# Mutations in a nanobody against 4-carboxymuconolactone decarboxylase

The target was 4-carboxymuconolactone decarboxylase from Hyphomicrobiales.

Target sequence: MRRLIGENNYRERSEHVRSFGAELQEVAEQFVFEEVWMREGLDWRSRSLLCLGALTARGMWRPLRLHLHGAFNNGLTETEIREAIIHLAVYCGFPNASEANHVVEQVLAERRRPEPDAKE

Starting nanobody, numbered sequentially: QVQLQESGGGLVQAGGSLRLSCAKSGRTDDILLTGWFRQAPGKEREFVAAIVLRSGRTNYADSVKGRFTILRDKGMNTAYLQMNSLEPEDTAVYYCAAMDPRFAAFPIFQFWGQGTQVTVSS

Modelled complex:
């Protein structure tokens, strides 16, 4: 493929550059947004907290990083995130909670820099 | 590449209305979701509203339900945020954002406008 930036964006000559998993991702994200996140009954802040909990418990640190950006965008504060991780330590164990804190530090550093489209 | 430009911000008295516009240009044909976020001084950016462009399904933050309406035009190149019954607490920079599911894991908006100031005075 031509064109794209460390990861796949180089061109005016094609509409879009797709990664190997793009079709699966597109199907999953359409279902996730249209059928789950857009539901009433639970707000986006609360849905973000559920995601942070599940990802911390499973040790999925790269997805956790992305969901922390989403959580801040959904209005969770640093204090609320700190309290959430303290709470999770009781149920997920202190090593997982400690690693989640490390991921928060990374996310906070990313949000203070002038590169808003940072990729993983 | 998608580019977003907000307009329609300004100063308004409490109880008043404003309508924000977000014009989208570039490769917009795979955009699934358009949203509005806001950021008051010293606070984190927070979700306001989102619309799924093809279905028209919407979601609103509790703080704005019943007062704000997110809309799209028929061409789907412009999204709007109609803001009624404005309160001083609505004062913030408002950002338009767009999501193309092919470029990131959920829940990430990849494309952001530069923001438009909304100020609600007593």
């Amino acid at each position: 493929m031509r064109r794209l930036i460390g990861e796949n964006n180089y061109r005016e000559r094609s509409e879009h550059v797709r990664s190997f998993g793009a079709e699966l991702q597109e199907v999953a994200e359409q279902f996730v947004f249209e059928e789950v996140w857009m539901r009433e009954g639970l707000d986006w802040r609360s849905r973000s907290l559920l995601c942070l909990g599940a990802l911390t418990a499973r040790g999925m640190w790269r997805p956790l990083r992305l969901h922390l950006h989403g959580a801040f965008n959904n209005g969770l504060t640093e204090t609320e995130i700190r309290e959430a991780i303290i709470h999770l330590a009781v149920y997920c164990g202190f090593p997982n909670a400690s690693e989640a804190n490390h991921v928060v530090e990374q996310v906070l550093a990313e949000r203070r820099r002038p590169e808003p489209d940072a990729k993983e | 590449q998608v580019q977003l430009q907000e307009s329609g911000g300004g100063l308004v008295q409490a109880g008043g209305s404003l309508r924000l516009s977000c014009a989208k240009s570039g490769r917009t044909d795979d955009i699934l979701l358009t949203g509005w976020f806001r950021q008051a001084p010293g606070k984190e950016r927070e979700f306001v509203a989102a619309i799924v462009l093809r279905s028209g399904r919407t979601n609103y933050a509790d703080s704005v339900k019943g007062r704000f309406t997110i809309l799209r035009d028929k061409g789907m190149n412009t999204a709007y945020l109609q803001m009624n019954s404005l309160e001083p607490e609505d004062t913030a920079v408002y950002y338009c954002a767009a999501m193309d599911p092919r470029f990131a894991a959920f829940p990430i908006f990849q494309f952001w406008g530069q923001g438009t100031q909304v100020t609600v005075s007593s």

All structures and effects on binding were predicted by a model, so they are plausible estimates rather than measurements.

## Met99Leu and Pro107Ala

In the binder's CDR3, Met99 touched target Phe33, while Pro107 lay against target Phe33, Trp37 and His67. Met99Leu with Pro107Ala was predicted to be neutral, and the starting design remained the parent. Leu99 kept its contact and Ala107 retained only Trp37, but gains nearby may have compensated.

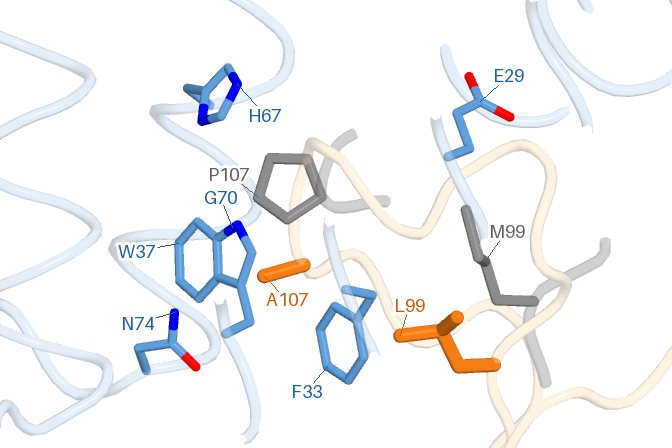
Pro107Ala and Met99Leu near target Phe33, Trp37 and His67, with old side chains gray, new ones orange and target residues blue. Throughout, dashed lines are the polar contacts of just the one model drawn; the text goes by what most predictions agree on, which may be fewer bonds.

## Ala104Ser and Phe106Leu

Binder Ala104 grazed target Gln25 and Glu29, and Phe106 rested on target His67. The calculation was indifferent to Ala104Ser with Phe106Leu. Both replacements kept these contacts, suggesting that His67 did not require an aromatic partner.

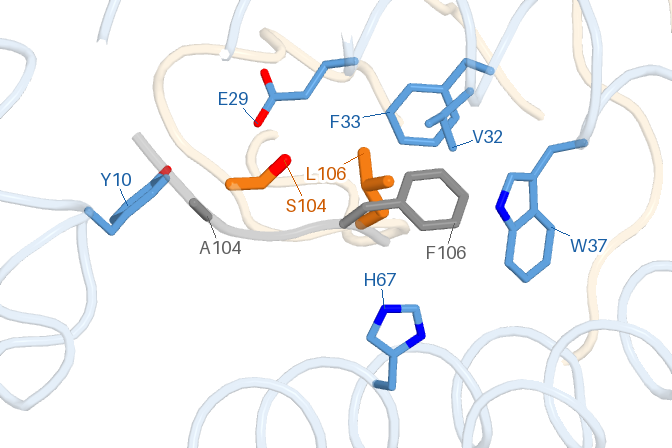
Phe106Leu and Ala104Ser near target Glu29, Phe33 and His67.

## Arg57Phe and Ala104Arg

In CDR2, Arg57 hydrogen-bonded to the backbone of target Glu34 and touched Met38, while binder Ala104 made little contact. The Arg57Phe, Ala104Arg mutant was predicted to bind worse. No reliable pose emerged, although phenylalanine's inability to form that side-chain bond may have contributed.

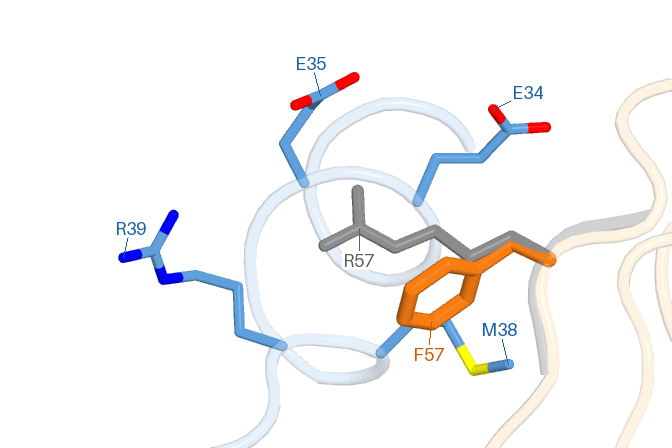
Arg57Phe, laid onto the parent's pose, near target Glu34, Glu35 and Met38.

## Arg102Gly and Pro107Asn

Arg102Gly removed a positive charge near target Arg18, and Pro107Asn replaced the proline against target Phe33, Trp37 and His67. The pair was predicted to be neutral. In a shifted pose, Asn107 exchanged His67 for target Trp44 and Gly102 made little contact, so removing the apparent repulsion brought no net gain in this pairing.

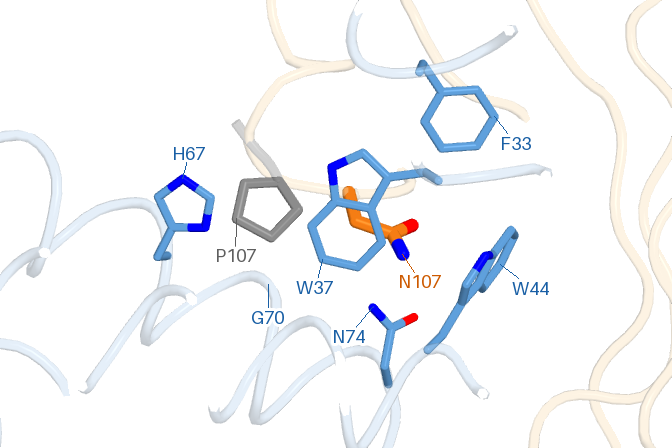
Pro107Asn near target Phe33, Trp37, Trp44 and His67.

## Ala105Met and Phe106Tyr

Binder Ala105 scarcely reached target Gln25, while Phe106 met target His67. With Ala105Met and Phe106Tyr, binding was expected to stay about the same. Tyr106 preserved the contact and Met105 only brushed target Val32 and Phe33, so the added bulk probably buried little surface.

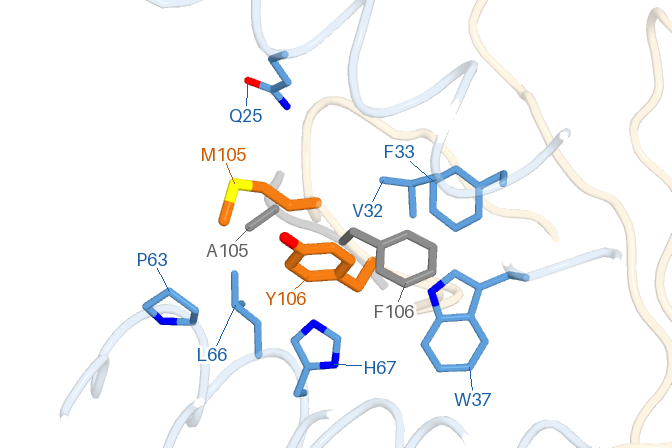
Phe106Tyr and Ala105Met near target Val32, Phe33 and His67.

## Met99Leu and Ala105Glu

Met99Leu altered a contact with target Phe33, and Ala105Glu placed an acid where alanine had grazed target Gln25. This mutant was expected to be a stronger binder and became the parent. Leu99 stayed on Phe33, while Glu105 formed a salt bridge with target Arg13. That charge pairing plausibly helped, although neither mutation was tested alone.

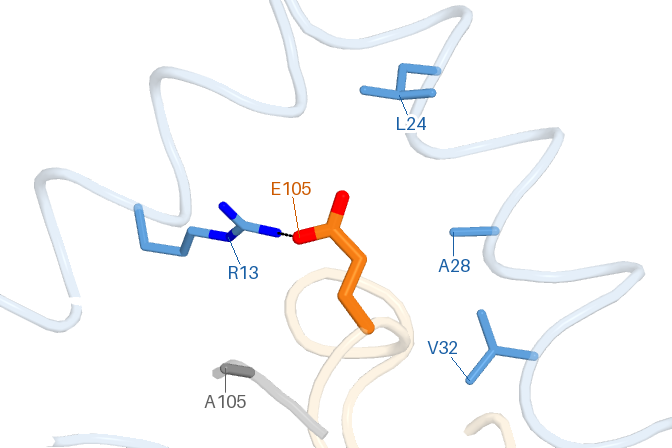
Ala105Glu near target Arg13 and Ala28, with the old binder laid onto the new pose.

## Arg102Asn and Phe111Leu

Binder Arg102 now hydrogen-bonded to target Tyr10 and Arg13 and lay along Ser14, Val17 and Arg18, while binder Phe111 skimmed target Met1 and Tyr10. Arg102Asn with Phe111Leu was computed to be unfavorable. Asn102 kept the bonds and added one to Ser14 but no longer reached Val17 or Arg18, and Leu111 had no stable contact. Lost packing may have outweighed the extra bond.

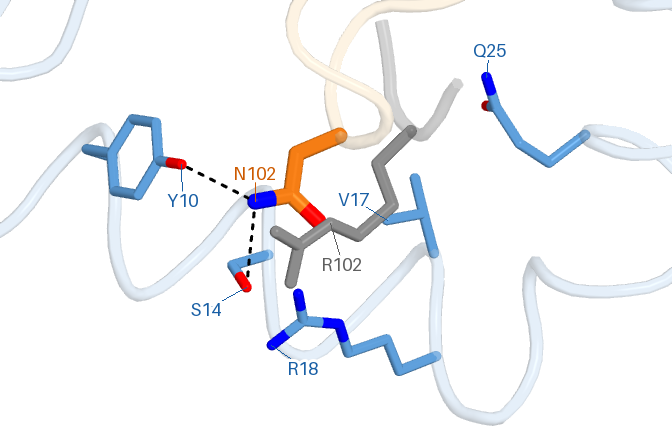
Arg102Asn near target Tyr10, Ser14, Val17 and Arg18.

## Arg57Glu and Leu99Tyr

Binder Arg57 contacted target Glu34 and Met38, and Leu99 touched target Phe33. Arg57Glu with Leu99Tyr was predicted to be strongly deleterious. Without a dependable pose, repulsion from target Glu34 and Glu35 and crowding by the tyrosine remained conjectures.

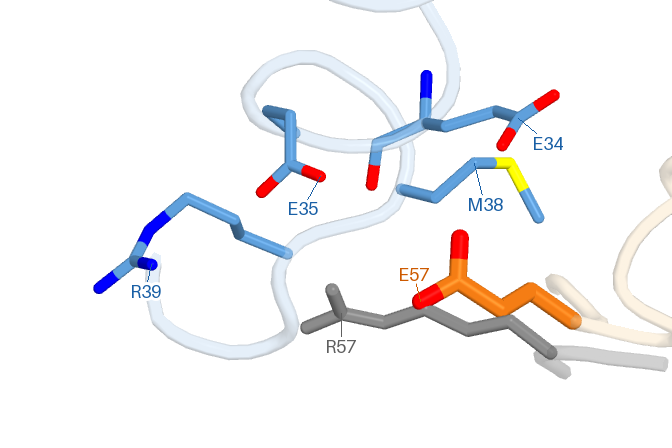
Arg57Glu near target Glu34, Glu35 and Met38.

## Val52Phe and Phe106Leu

In CDR2, Val52 touched target Met38, while binder Phe106 covered target Pro63, Leu66 and His67. The Val52Phe, Phe106Leu mutant was predicted to bind far worse and could not be placed reliably. Leu106 had been tolerated earlier, hinting at crowding by Phe52, but the parent had since changed.

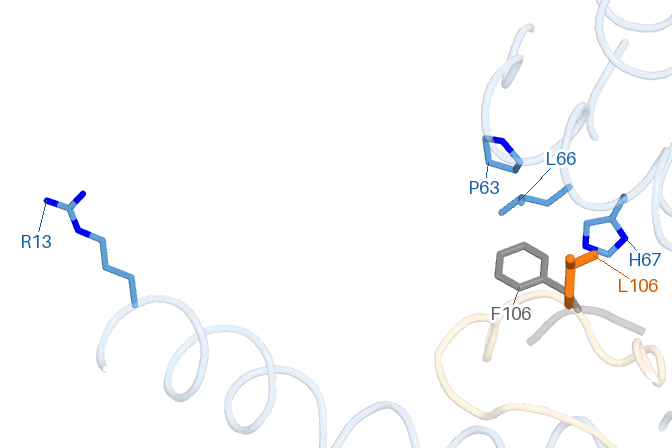
Phe106Leu near target Pro63, Leu66 and His67.

## Pro101Lys and Phe109Trp

Binder Pro101 made a backbone hydrogen bond to target Gln25 and touched Glu29, while binder Phe109 leaned on target Trp44. Pro101Lys and Phe109Trp were together favored by the calculation and carried forward. Lys101 preserved proline's contacts, and Trp109 kept Trp44 while hydrogen-bonding to target Asn74. The indole, offering both an aromatic face and a donor, may have suited this partly polar patch.

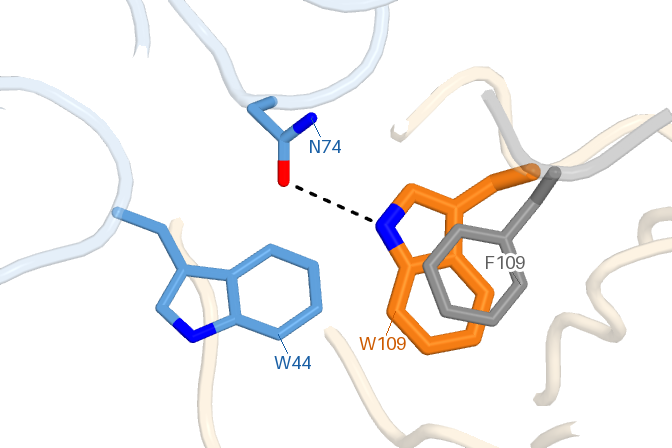
Phe109Trp near target Trp44 and Asn74.

## Arg57Lys, Leu99Pro and Asp100Tyr

Binder Arg57 now also formed a salt bridge with target Glu35, Leu99 touched target Phe33, and Asp100 hydrogen-bonded to target Tyr10. Combining Arg57Lys, Leu99Pro and Asp100Tyr was computed to be highly unfavorable. Lys57 reproduced arginine's contacts, but Pro99 and Tyr100 made no lasting ones. Neighboring CDR3 contacts also disappeared, perhaps because the loop was distorted.

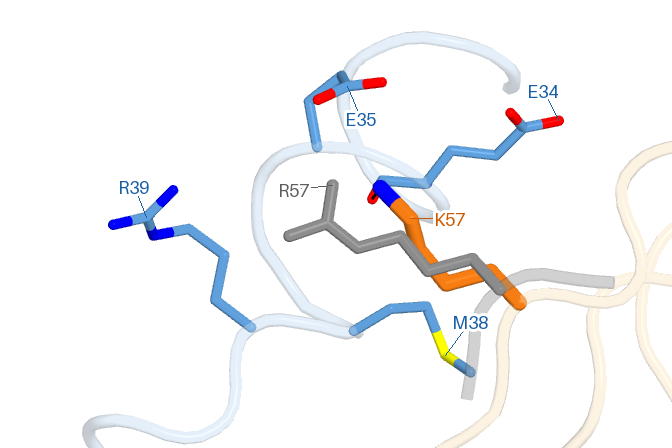
Arg57Lys near target Glu34, Glu35 and Met38.

## Asn59Asp, Leu99Ile and Pro107Leu

Binder Asn59 hydrogen-bonded to the backbone of target Met38, Leu99 met target Phe33, and Pro107 contacted target Phe33, Trp37, Trp44 and Asn74. The Asn59Asp, Leu99Ile, Pro107Leu mutant was expected to be a much weaker binder. Aspartate lacks asparagine's donor group, but no trustworthy pose was available to establish a cause.

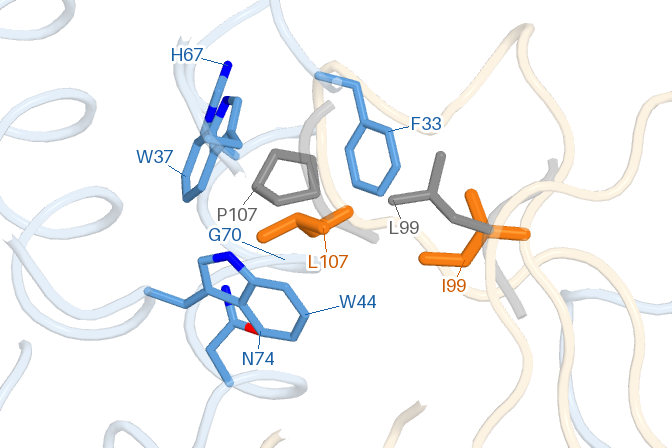
Pro107Leu and Leu99Ile near target Phe33, Trp37 and Trp44.

## Leu33Met and Trp109Tyr

In CDR1, Leu33 touched target Phe33 and Trp44, while binder Trp109 engaged target Trp44 and Asn74. Leu33Met with Trp109Tyr was strongly disfavored by the calculation. Met33 added target Met38, but Tyr109 lost the Asn74 bond. That loss may have mattered, along with reduced CDR2 packing.

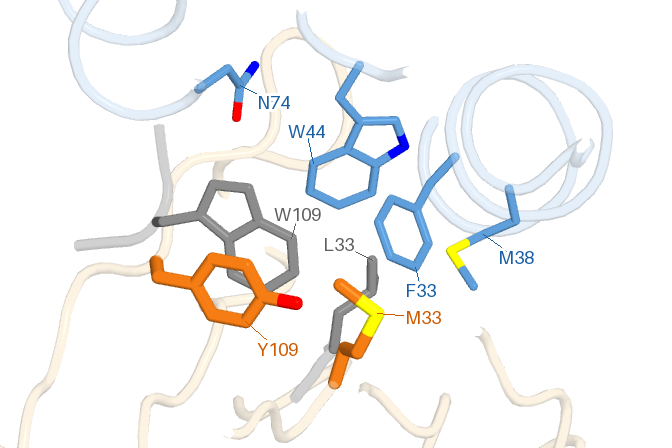
Leu33Met and Trp109Tyr near target Phe33, Met38, Trp44 and Asn74.

## Arg102Glu, Phe103Leu and Trp109Phe

Binder Arg102 lay along the target from Tyr10 to Arg18, Phe103 touched target Ile5, Tyr10, Arg13 and Leu66, and Trp109 bonded to target Asn74. Together, Arg102Glu, Phe103Leu and Trp109Phe were predicted to be severely deleterious. Glu102 gained a salt bridge with Arg18 but lost Tyr10, Leu103 retained only Arg13, and Phe109 lost the Asn74 bond. One charge pair apparently could not offset these losses.

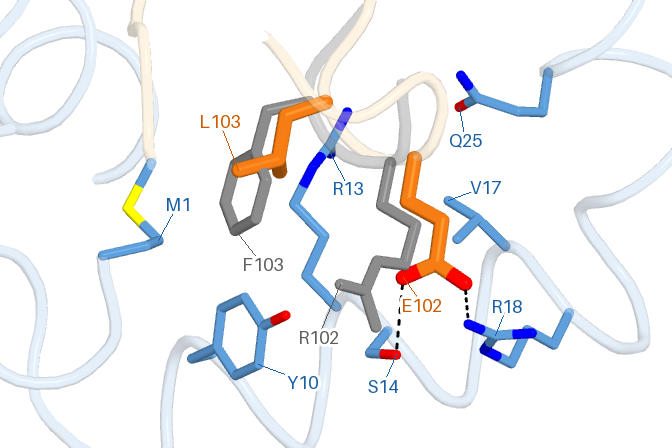
Arg102Glu and Phe103Leu near target Tyr10, Arg13 and Arg18.

## Thr34Val, Phe106Tyr and Pro107Met

Binder Thr34 had no persistent contact, Phe106 covered target Pro63, Leu66 and His67, and Pro107 sat against target Phe33, Trp37 and Trp44. The Thr34Val, Phe106Tyr, Pro107Met mutant was predicted to bind much worse. The pose shifted, with Met107 keeping the aromatic contacts and Tyr106 trading Pro63 for target Arg13. Contacts elsewhere were both gained and lost, leaving no clear explanation.

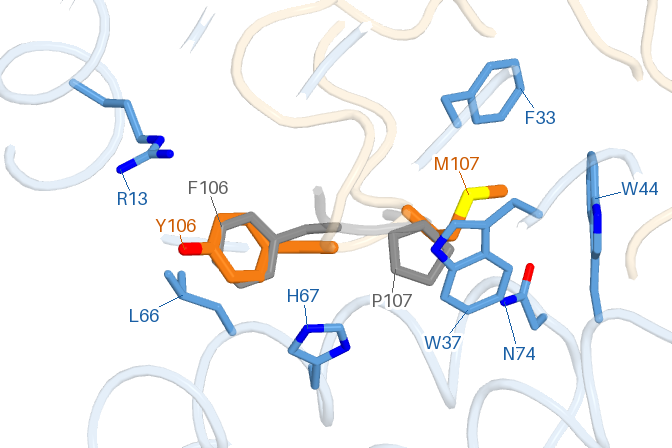
Pro107Met and Phe106Tyr near target Arg13, Phe33, Trp37 and His67.

## Leu33Ala, Phe103Tyr and Pro107Met

Binder Leu33 and Pro107 shared target Phe33 and Trp44, while Phe103 touched target Ile5, Tyr10, Arg13 and Leu66. The combination of Leu33Ala, Phe103Tyr and Pro107Met was predicted to be beneficial and became the parent. In a shifted pose, Ala33 kept Phe33 and Tyr103 had no stable contact. Met107 lay against target Phe33, Trp37, Trp44 and Asn74, with a backbone hydrogen bond to Asn73. Alanine may have made room for methionine, which could explain the contrast with the preceding mutant.

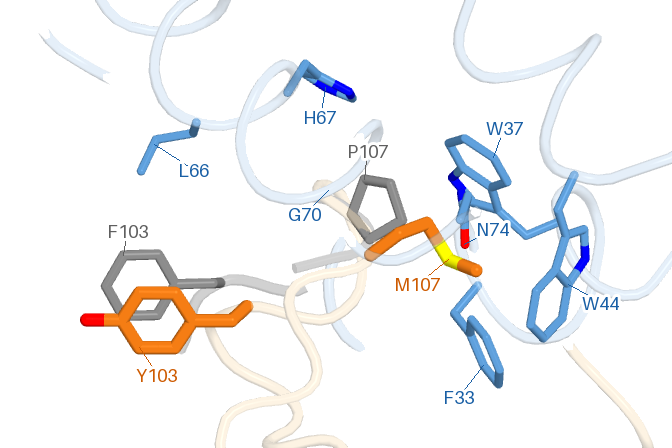
Pro107Met and Phe103Tyr near target Phe33, Trp37, Trp44 and Asn74.

## Asn59Tyr and Glu105Trp

Binder Asn59 bonded to the backbone of target Met38, while Glu105 now touched target Val32 and made a backbone hydrogen bond to Trp37. Asn59Tyr with Glu105Trp was disfavored by the calculation. Tyr59 moved to target Trp44, and Trp105 rested on target Ala28 and Val32. The larger rings may have driven the accompanying shift, which broke CDR2 bonds to target Glu34 and Glu35.

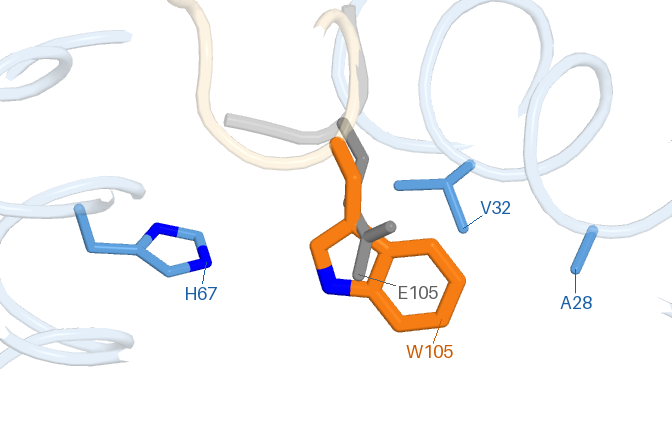
Glu105Trp near target Ala28, Val32 and His67.

## Ala50Glu and Arg57Lys

Binder Ala50 touched target Met38, and Arg57 bonded to target Glu34 and Glu35. The Ala50Glu, Arg57Lys mutant was expected to be a far weaker binder. Glu50 lay against target Met38 and Trp44, Lys57 lacked the Glu35 salt bridge, and binder Ser55, Asn59 and Met107 lost hydrogen bonds. Placing a carboxylate against nonpolar side chains was plausibly costly, though its effect was not isolated.

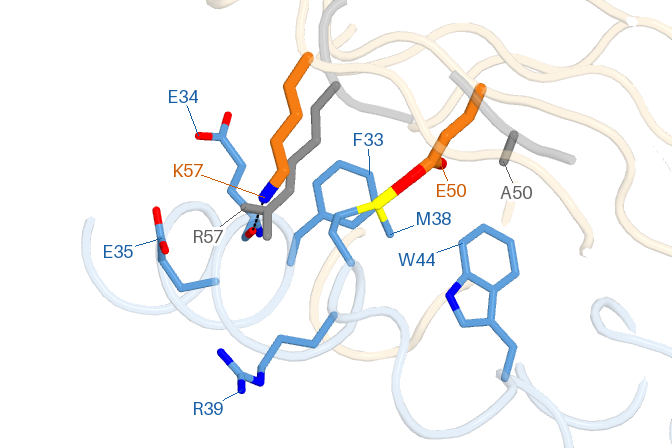
Arg57Lys and Ala50Glu near target Glu34, Glu35, Met38 and Trp44.

## The final design and the target's preferences

The best design carried Leu33Ala, Met99Leu, Pro101Lys, Phe103Tyr, Ala105Glu, Pro107Met and Phe109Trp, and was predicted to bind far better than the starting nanobody.

Final sequence: QVQLQESGGGLVQAGGSLRLSCAKSGRTDDILATGWFRQAPGKEREFVAAIVLRSGRTNYADSVKGRFTILRDKGMNTAYLQMNSLEPEDTAVYYCAALDKRYAEFMIWQFWGQGTQVTVSS

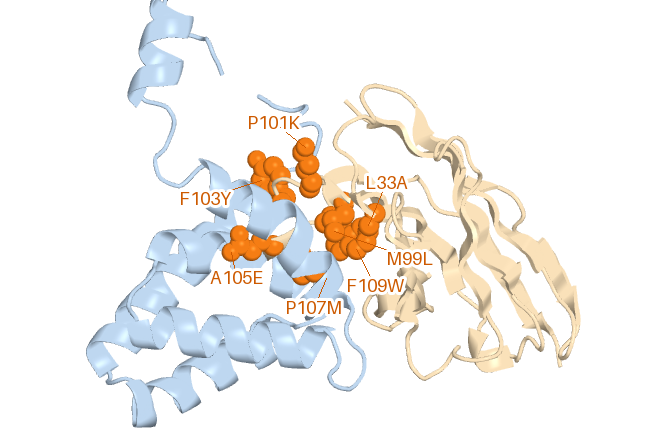
The final complex, with the target pale blue, the binder pale orange and side chains that differ from the start as orange spheres.

The predictions favored hydrophobic coverage of target Phe33, Trp37 and Trp44, supplied by binder Leu99, Met107 and Trp109 alongside a small Ala33. Binder Phe106 and Ile108 extended this surface to target Leu66, His67 and His69. In CDR2, they favored compact nonpolar residues at 50 and 52 against target Met38, with Ser55, Arg57 and Asn59 as polar partners for target Glu34, Glu35 and the Met38 backbone. Glutamate was retained at binder position 105, although its salt bridge was absent from the final pose.

Disfavored mutants included those that replaced binder Arg57, Asn59 or Trp109, introduced charge at 50 or bulk at 52, or placed tyrosine, proline or isoleucine at 99. Because mutations were always combined, these preferences applied most securely to the combinations modelled.